# Shaping a nanobody against gamma-glutamylcyclotransferase

The target is a gamma-glutamylcyclotransferase from Oppiidae mites, possibly a single domain of the protein. Its site combines strands, a polar loop and a helix bearing acidic and aromatic side chains.

Target sequence: MSANAKQLFYFCFGSNLWSKRMHINVKSAVKYGNGLLKDWTLTFSGLSRLWLGSTANIVPLKDSIVWGTVWTISDSELADLDIQEVGYRRIEINVLVGQEVVKCHTYVQKETYSELFDSGSASNTPSLAYKTVILKGAIEQNLPEDYIQFLKSFKDNGNLNCGPKDLDLTPIP

Starting nanobody (VHH, 115 residues): QLQLVESGGGLVQAGGSMRLSCAASRNPFINEMGWHRQAPGKQRELVAKIIFSFPKYADSVKGRFTISRDNTKNTVYLQMNSLKVEDTAVYYCAARDQPTNEYYWGQGTQVTVSS

Predicted structure:
């Protein structure tokens, strides 16, 4: 057998919060823990043809936070994610997992991708399906209740017949 | 549109305590709420704020003031202990909807600390 693949940390804040979604594309991902990213905030921008709405992004914002999940993945799985994250670029950030500072890879939208899909007047709203996958993930991972209520507070565009076909995207009440 | 309603101000003697309340009228979720104050002739300054569950305090009030939040009522409280004459000001409730970065202010409530 060849040498062991290097294990890397991947911080997610969108659809990959839900393990069923995460494992569609990254079958070997293992949860490391929930992570707190300080001085950033969650936004929605761009337009995804898969999700029929804006998708999750993070931008710097002093004193704000983003909760997410940290997965362990291999080098080859990170390369696969790079290919799959069309319109995103990979960065490294420091995330608190409990008391531990963990350097993680994460994805932020490319400015040019965001601008191309934000030029309309429709606003930056996720689809109902996309919001649902995020909420199912956040609940599954036991993210803080106040953060789950924050996620629920985003307006959505009502679109539901979208996303990967193997997922149950029935909206959460 | 979000409206913020303060209550609990008034006159108190130095060394005393007072509790302010601020209720948001509609928005079912606001991720940042807090208090600013403005003394006569001075600029408005942050007193305390709470982002989700994370409080932040101005140095001048640390250890004397406590901010807390009841998310079920969209209400923030400021417990002010060991009040000083220098705490005399109009206290404004503020809230920020971080997804839109919109910032909302209450009408203000007067706190007067007498010697």
């Amino acid at each position: 057998m060849s040498a062991n693949a290097k294990q890397l940390f991947y911080f997610c804040f969108g659809s990959n919060l839900w393990s069923k979604r995460m494992h569609i594309n990254v079958k070997s991902a293992v949860k490391y823990g929930n992570g707190l990213l300080k001085d950033w905030t969650l936004t929605f921008s761009g337009l995804s043809r898969l999700w029929l709405g804006s998708t999750a992004n993070i931008v710097p914002l002093k004193d704000s936070i983003v909760w997410g999940t940290v997965w362990t993945i291999s080098d080859s799985e990170l390369a696969d994610l790079d290919i799959q994250e069309v319109g995103y670029r990979r960065i490294e950030i420091n995330v608190l997992v409990g008391q531990e500072v963990v350097k993680c890879h994460t994805y932020v939208q490319k400015e040019t991708y965001s601008e191309l899909f934000d030029s309309g007047s429709a606003s930056n709203t996720p689809s109902l399906a996309y919001k649902t996958v995020i909420l199912k993930g956040a609940i599954e991972q036991n993210l803080p209740e106040d953060y789950i209520q924050f996620l629920k507070s985003f307006k959505d565009n009502g679109n539901l017949n979208c996303g990967p076909k193997d997922l149950d995207l029935t909206p959460i009440p | 549109q979000l409206q913020l309603v303060e209550s609990g101000g008034g006159l108190v003697q130095a060394g005393g305590s007072m509790r302010l309340s601020c209720a948001a009228s509609r928005n079912p979720f606001i991720n940042e709420m807090g208090w600013h104050r403005q003394a006569p002739g001075k600029q408005r300054e942050l007193v305390a704020k709470i982002i989700f569950s994370f409080p932040k305090y101005a140095d001048s009030v640390k250890g004397r003031f406590t901010i807390s939040r009841d998310n079920t009522k969209n209400t923030v409280y400021l417990q002010m202990n060991s009040l000083k004459v220098e705490d005399t000001a109009v206290y404004y409730c503020a809230a920020r909807d971080q997804p839109t970065n919109e910032y909302y202010w209450g009408q203000g409530t007067q706190v007067t600390v007498s010697s």

Numbering runs sequentially along each chain, without an antibody scheme. Every structure and binding outcome here is computed, and none is measured in a laboratory.

At the start, binder Phe52 and Phe54 in CDR2 lie against target Ile65 and nearby residues, while binder Lys49 and Lys56 form salt bridges with target Asp63. Each candidate edits the best binder so far, called the reference, and is compared with it.

## Candidate 1

Would I regret ordering F29R + N31D + N101R? No, predicted binding improves greatly.

In CDR3, binder Asn101 only grazes target Leu61, whereas Arg101 rests against it and hydrogen-bonds to target Ser64 and the Lys62 backbone. Arginine's long stem and polar tip plausibly suit this loop. In CDR1, F29R gives up contact with target Gln149, Phe150 and Ser153, and binder Asp31 has no stable partner. The binder also shifts, so no single edit earns the credit. All three carry forward.

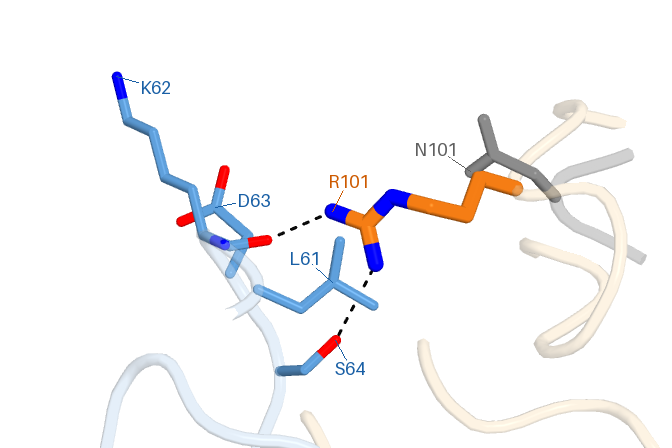
N101R beside target Leu61 to Ser64, with the old binder overlaid on the new pose, the old side chain gray, the new one orange and target residues blue. Only one of the repeated predictions is pictured each time, with dashes for its possible hydrogen bonds; the discussion ignores those that don't recur across predictions.

## Candidate 2

Does P28K + S53R + F54Y + R96S raise, lower or preserve binding? It lowers predicted binding sharply, leaving no reliable placement for the binder.

In the reference, binder Phe54 sits among target Leu36, Lys38, Ile65 and Leu96, and binder Ser53 hydrogen-bonds to target Asp146. An added hydroxyl and a bulky neighbor may disturb that fit, while R96S probably loses a bond to the target Asp63 backbone. The reference stays.

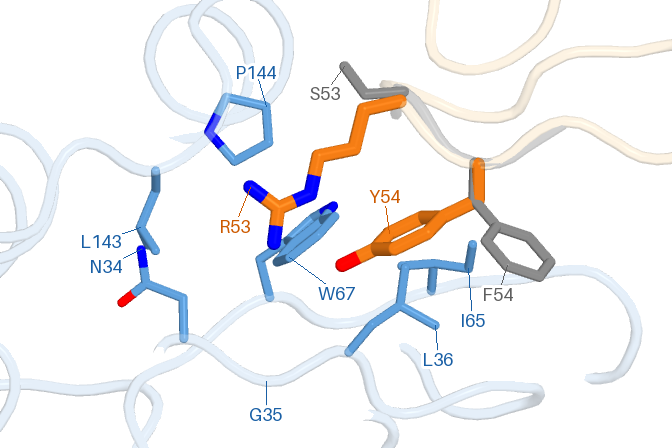
F54Y and S53R overlaid on the reference pose, near target Leu36, Ile65, Trp67 and Pro144.

## Candidate 3

Can I order P28D + S53G + Y103W without worrying about binding? No, binding is predicted to drop.

Binder Gly53 keeps a backbone hydrogen bond to target Asp146 but loses serine's second bond there and its contact with target Pro144. Binder position 28 leaves target Ser153, and neither residue at binder position 103 holds a contact. CDR3 also loses hydrogen bonds to target Thr41 and Ser64. These losses may add up, and the edits are set aside.

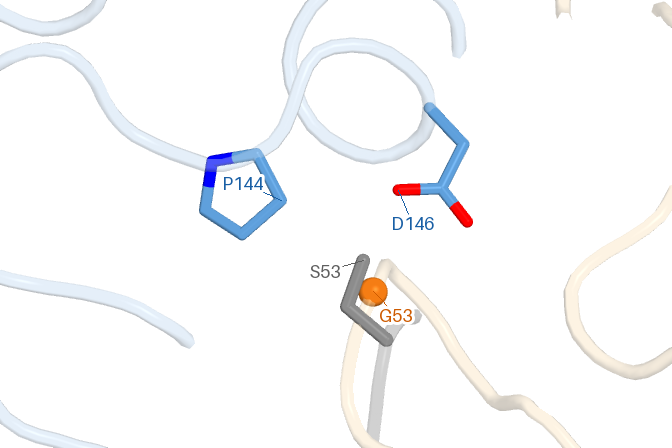
S53G beside target Pro144 and Asp146.

## Candidate 4

What is the best estimate of how P28F + I51L + R101L affects binding? It is predicted to weaken greatly, and no dependable complex emerges.

Leucine cannot reproduce the hydrogen bonds from binder Arg101 to target Lys62 and Ser64. That is one possible cause, although the other edits also alter residues touching target Ser153 and Ile65. None is kept.

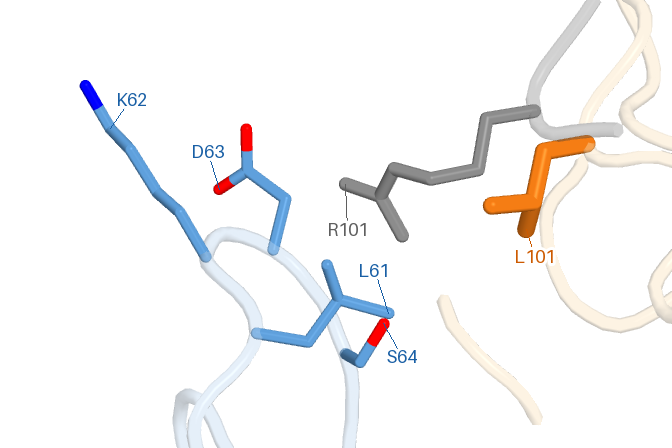
R101L overlaid on the reference pose, near target Leu61 to Ser64.

## Candidate 5

Is F52K + S53W + F54Q + R96N an order I'd regret? Probably, since predicted binding is far worse and the binder's position becomes uncertain.

In the reference, binder Phe52 lies against target Asp146, Tyr147 and Phe150. Making both CDR2 phenylalanines polar likely sacrifices nonpolar packing, though the other two edits may contribute. The reference stands.

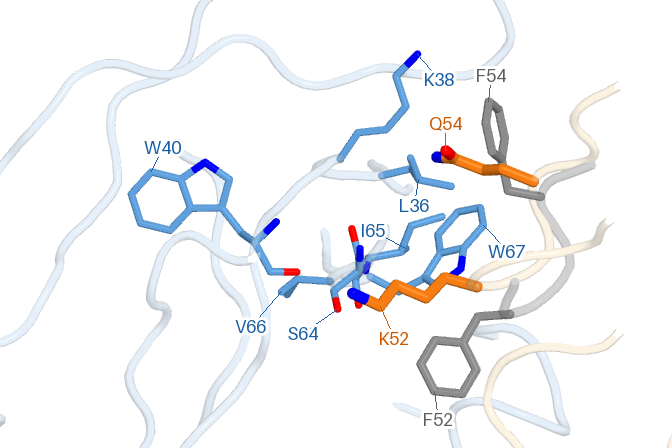
F52K and F54Q overlaid on the reference pose, near target Leu36, Lys38, Ile65 and Trp67.

## Candidate 6

Does D31H + K49N + F52N increase, reduce or maintain binding? It reduces modelled binding severely, with no trustworthy arrangement of the two proteins.

Neutral asparagine cannot replace the salt bridge from binder Lys49 to target Asp63, nor cover the helix as binder Phe52 does. Either loss could matter, while binder Asp31 has no stable contact to lose. The edits are dropped.

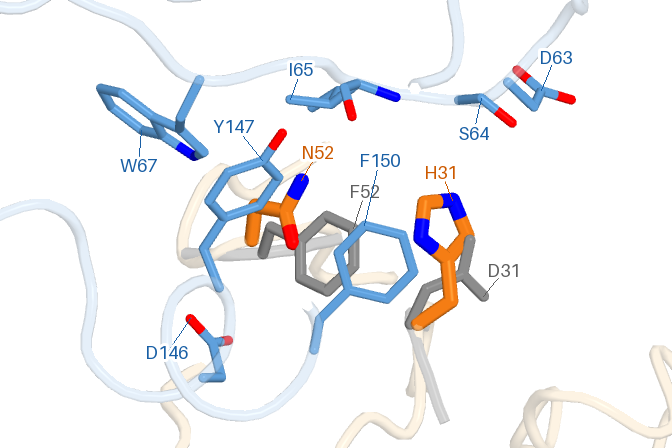
F52N and D31H overlaid on the reference pose, near target Asp63, Trp67, Tyr147 and Phe150.

## Candidate 7

Can I order I51L + F54Q + R96N and count on keeping binding? No, a large drop is predicted.

Binder Leu51 keeps target Ile65 and adds Ser64. Binder Gln54 keeps target Leu36 and Ile65 but trades Lys38 and Leu96 for Trp67, and binder Asn96 loses arginine's bond to the target Asp63 backbone. Target Asp146 also loses a hydrogen bond and a salt bridge. A restored bridge from binder Lys56 to target Asp63 apparently cannot compensate. The reference is unchanged.

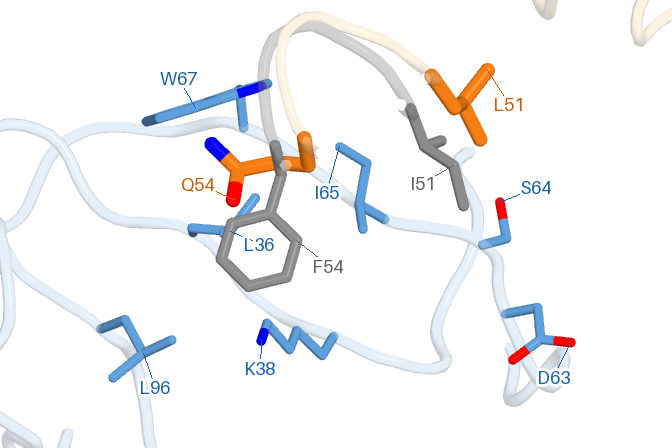
F54Q and I51L among target Leu36, Lys38, Ser64, Ile65, Trp67 and Leu96.

## Candidate 8

By the best estimate, does F52Y + S53G + F54I + R101W strengthen, weaken or preserve binding? It weakens predicted binding greatly, and the binder finds no convincing position.

The new side chains at binder positions 52 and 54 remain largely nonpolar, so shape may matter too. R101W also removes the arginine that bonds to the target loop, which leaves the cause unresolved. Nothing carries forward.

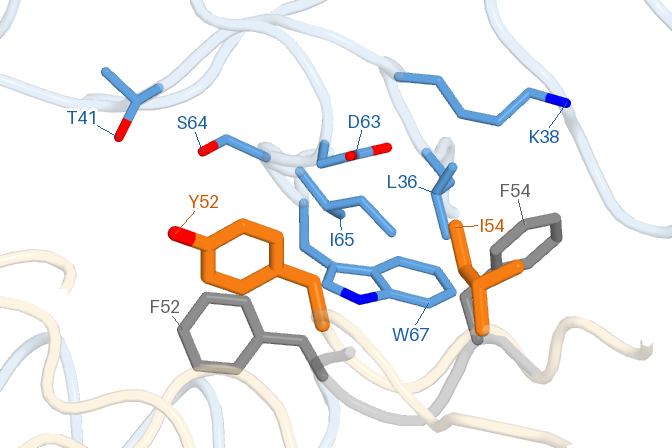
F52Y and F54I overlaid on the reference pose, near target Leu36, Thr41, Ile65 and Trp67.

## Candidate 9

Would I be sorry to order F52I + S53N + F54K + R101L? Probably, as computed binding is much worse and no reliable complex forms.

Binder position 52 loses its ring, and binder Lys54 brings a charge toward a mostly nonpolar patch that already holds target Lys38. Both changes look unfavorable, as does losing binder Arg101, but their effects cannot be separated. The reference stays.

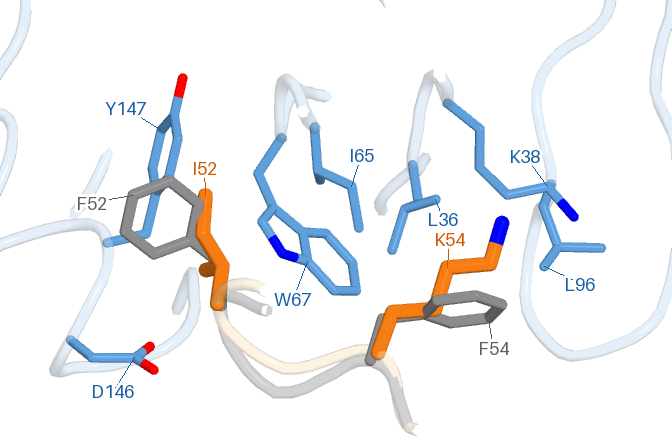
F52I and F54K overlaid on the reference pose, near target Leu36, Lys38, Ile65 and Tyr147.

## Candidate 10

Does I51V alone raise, lower or preserve binding? It lowers predicted binding.

Binder Ile51 touches target Ile65, but with valine the nanobody docks differently, and this CDR2 position meets target Leu116 and Phe117. The contacts do not explain why removing one carbon moves the binder. The edit is set aside.

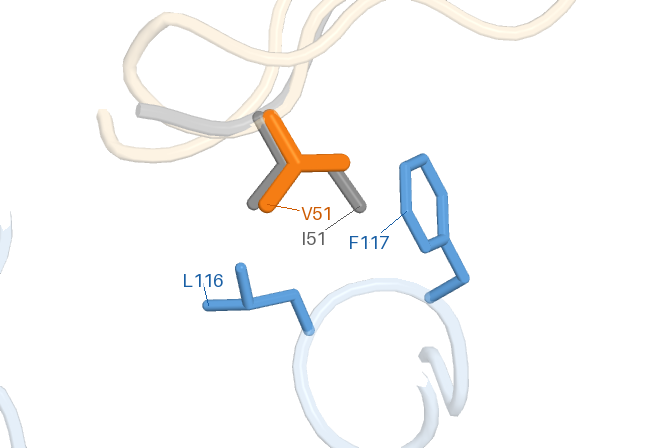
I51V beside target Leu116 and Phe117, with the old binder overlaid on the new pose.

## Candidate 11

Can I order E32I + I51V + S53G + Y103W without worrying about binding? Yes, binding is predicted to improve.

In CDR1, binder Ile32 rests on target Asp63, where glutamate has no lasting contact. Removing a negative charge may ease the approach to this acidic residue. Binder Val51 touches target Ser64 and Ile65, binder Gly53 keeps only its backbone bond to target Asp146, and binder Trp103 has no stable partner.

As the nanobody shifts, its Arg29 reaches target Phe150 and Phe154, and its Asp31 bonds to target Ser64, although its Arg69 loses a salt bridge to target Asp146. Three of these edits appear in earlier losing candidates, suggesting that context matters, but E32I is not tested alone. All four carry forward.

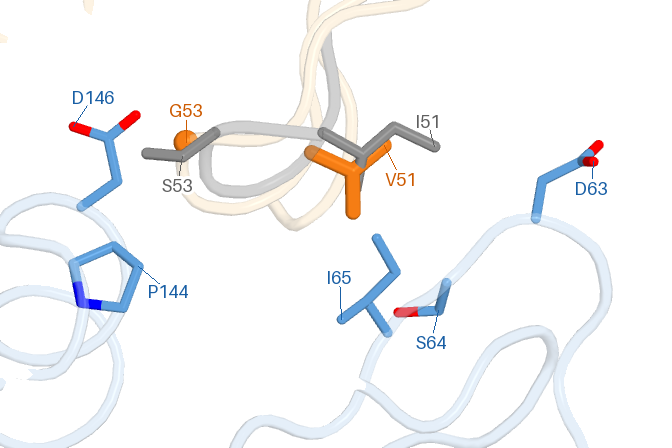
I51V and S53G near target Asp63, Ser64, Ile65, Pro144 and Asp146.

## Candidate 12

What is the best estimate for I32L + F52M + R96L? Binding is predicted to weaken greatly, with no well-defined docking.

Flexible methionine lacks the flat ring that binder Phe52 sets against target Tyr147 and Phe150. In CDR3, binder Arg96 now touches target Leu61 and bonds to the Lys62 backbone, a bond leucine's side chain cannot make. Either change, or reshaping binder Ile32, could be responsible. None is kept.

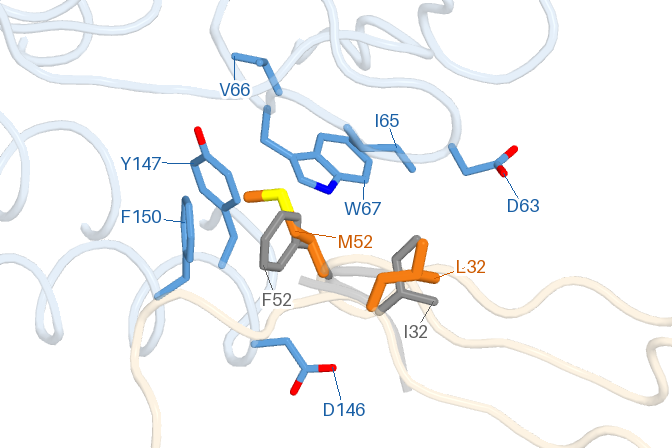
F52M and I32L overlaid on the reference pose, near target Asp63, Ile65, Tyr147 and Phe150.

## Candidate 13

Is R29S + V51I + F52L + R96K something I'd regret ordering? Probably, because predicted binding falls steeply and the placement is unreliable.

Three edits look conservative, yet leucine lacks an aromatic face and lysine offers fewer hydrogen-bonding options than arginine. Binder Ser29 is also likely too short to reach target Phe150 and Phe154. The reference stands.

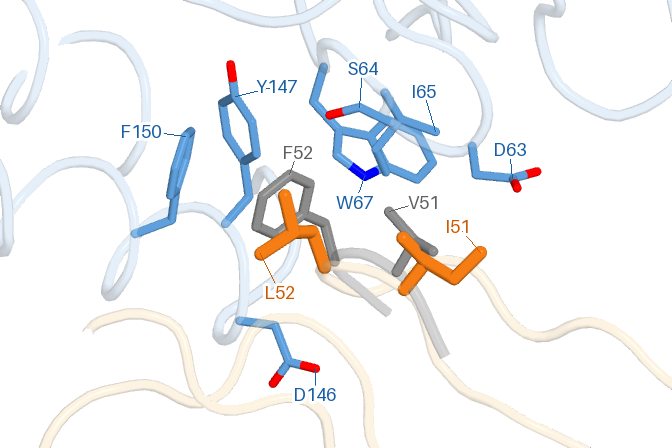
F52L and V51I near target Ser64, Ile65, Trp67, Tyr147 and Phe150.

## Candidate 14

Does P28D alone increase, reduce or maintain binding? It increases predicted binding.

Binder Pro28 has no stable contact in this reference, and Asp28 only brushes target Ser153. Next door, binder Arg29 gains a backbone hydrogen bond to that serine, so replacing rigid proline may let CDR1 settle. In the framework, binder Asn71 gains contact with target Asp146 and loses a hydrogen bond to target Glu145. The edit carries forward.

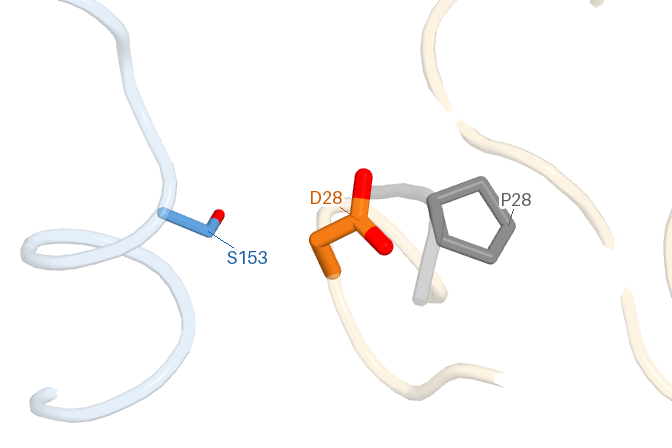
P28D beside target Ser153.

## Candidate 15

Can I order D28F + R29F + I32V + R101Y and count on keeping binding? No, a large loss is expected, and no credible complex emerges.

Three charged binder residues become aromatic, including Arg29 against target Phe154 and Arg101 against target Leu61. Rigid rings may fit these spots poorly, and binder Val32 offers less surface to target Asp63. The edits are dropped.

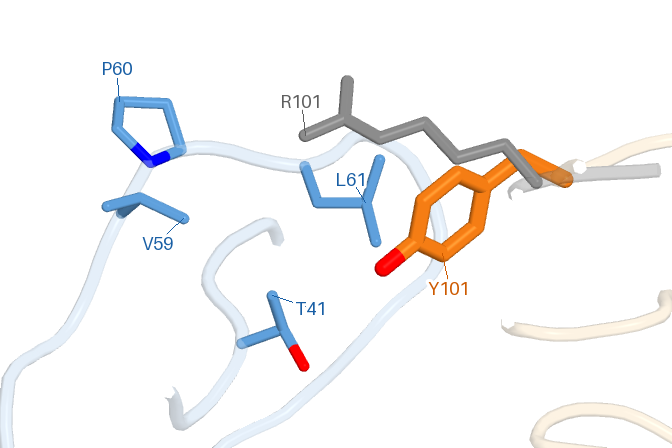
R101Y near target Thr41, Val59, Pro60 and Leu61.

## Candidate 16

By the best estimate, does D28N + F52L + F54E + R96F strengthen, weaken or preserve binding? It weakens computed binding severely, leaving the binder's position unresolved.

Both CDR2 rings disappear, and binder Glu54 would put a charge against nonpolar target Leu36 and Ile65. Binder Phe96 also lacks arginine's means of bonding to the target Lys62 backbone. These costs plausibly combine, and the reference stays.

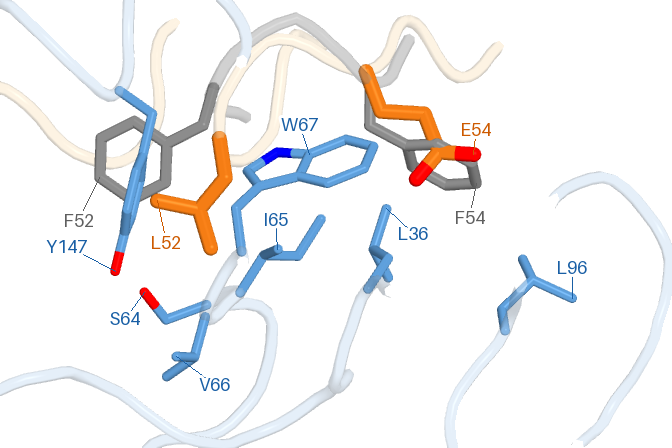
F52L and F54E overlaid on the reference pose, near target Leu36, Ile65, Trp67 and Tyr147.

## Candidate 17

Would I regret ordering Q98W? Probably, as predicted binding is far worse.

In CDR3, binder Gln98 hydrogen-bonds to target Thr41 and the Leu42 backbone while touching target Phe150. Tryptophan adds contact with target Phe117 and Phe154 but loses the Leu42 bond, and binder Arg29 lets go of target Ser153 and Phe154. The large ring seems to displace a useful neighbor while giving up a polar fit. Glutamine stays.

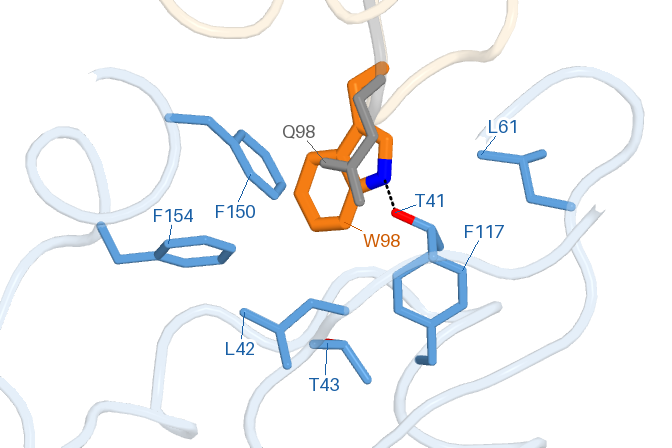
Q98W among target Thr41, Leu42, Phe117, Phe150 and Phe154.

## The final design

Candidate 14 is the best overall and is predicted to bind far better than the start. It carries P28D + F29R + N31D + E32I + I51V + S53G + N101R + Y103W.

Final sequence: QLQLVESGGGLVQAGGSMRLSCAASRNDRIDIMGWHRQAPGKQRELVAKIVFGFPKYADSVKGRFTISRDNTKNTVYLQMNSLKVEDTAVYYCAARDQPTREWYWGQGTQVTVSS

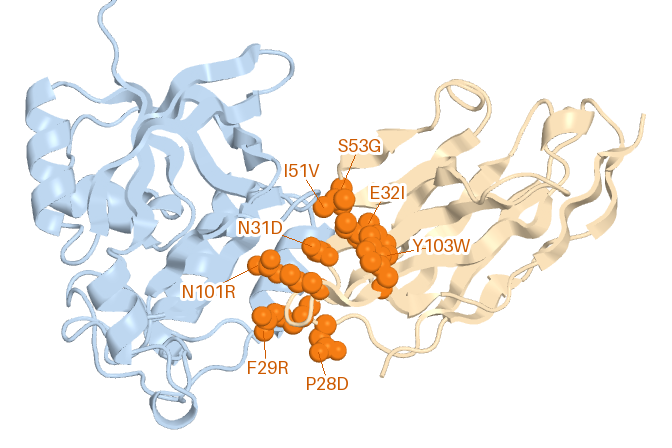
The final complex, with the target pale blue, the binder pale orange and side chains that differ from the start as orange spheres.

## What this target wants

The predictions favor a nonpolar CDR2 core, with binder Phe52 against target Ile65, Tyr147 and Phe150, and binder Phe54 against target Leu36, Lys38 and Ile65. Every candidate replacing either ring fares far worse, though always alongside other edits.

Along the target loop from Leu61 to Ser64, the favored binder offers Lys49 for a salt bridge, Asp31 for a hydrogen bond, uncharged Ile32 for packing, and long arginines at 96 and 101. Single edits support compact, polar Gln98 over tryptophan, and Asp28 over proline in the final setting, where binder Arg29 meets target Ser153 and Phe154.

The predictions argue against charge or polarity in place of the CDR2 rings, a bulky ring at binder position 98, and removing the CDR3 arginines. They also caution against moving Val51 or Gly53 into another binder untested, since each appears in both winning and losing candidates.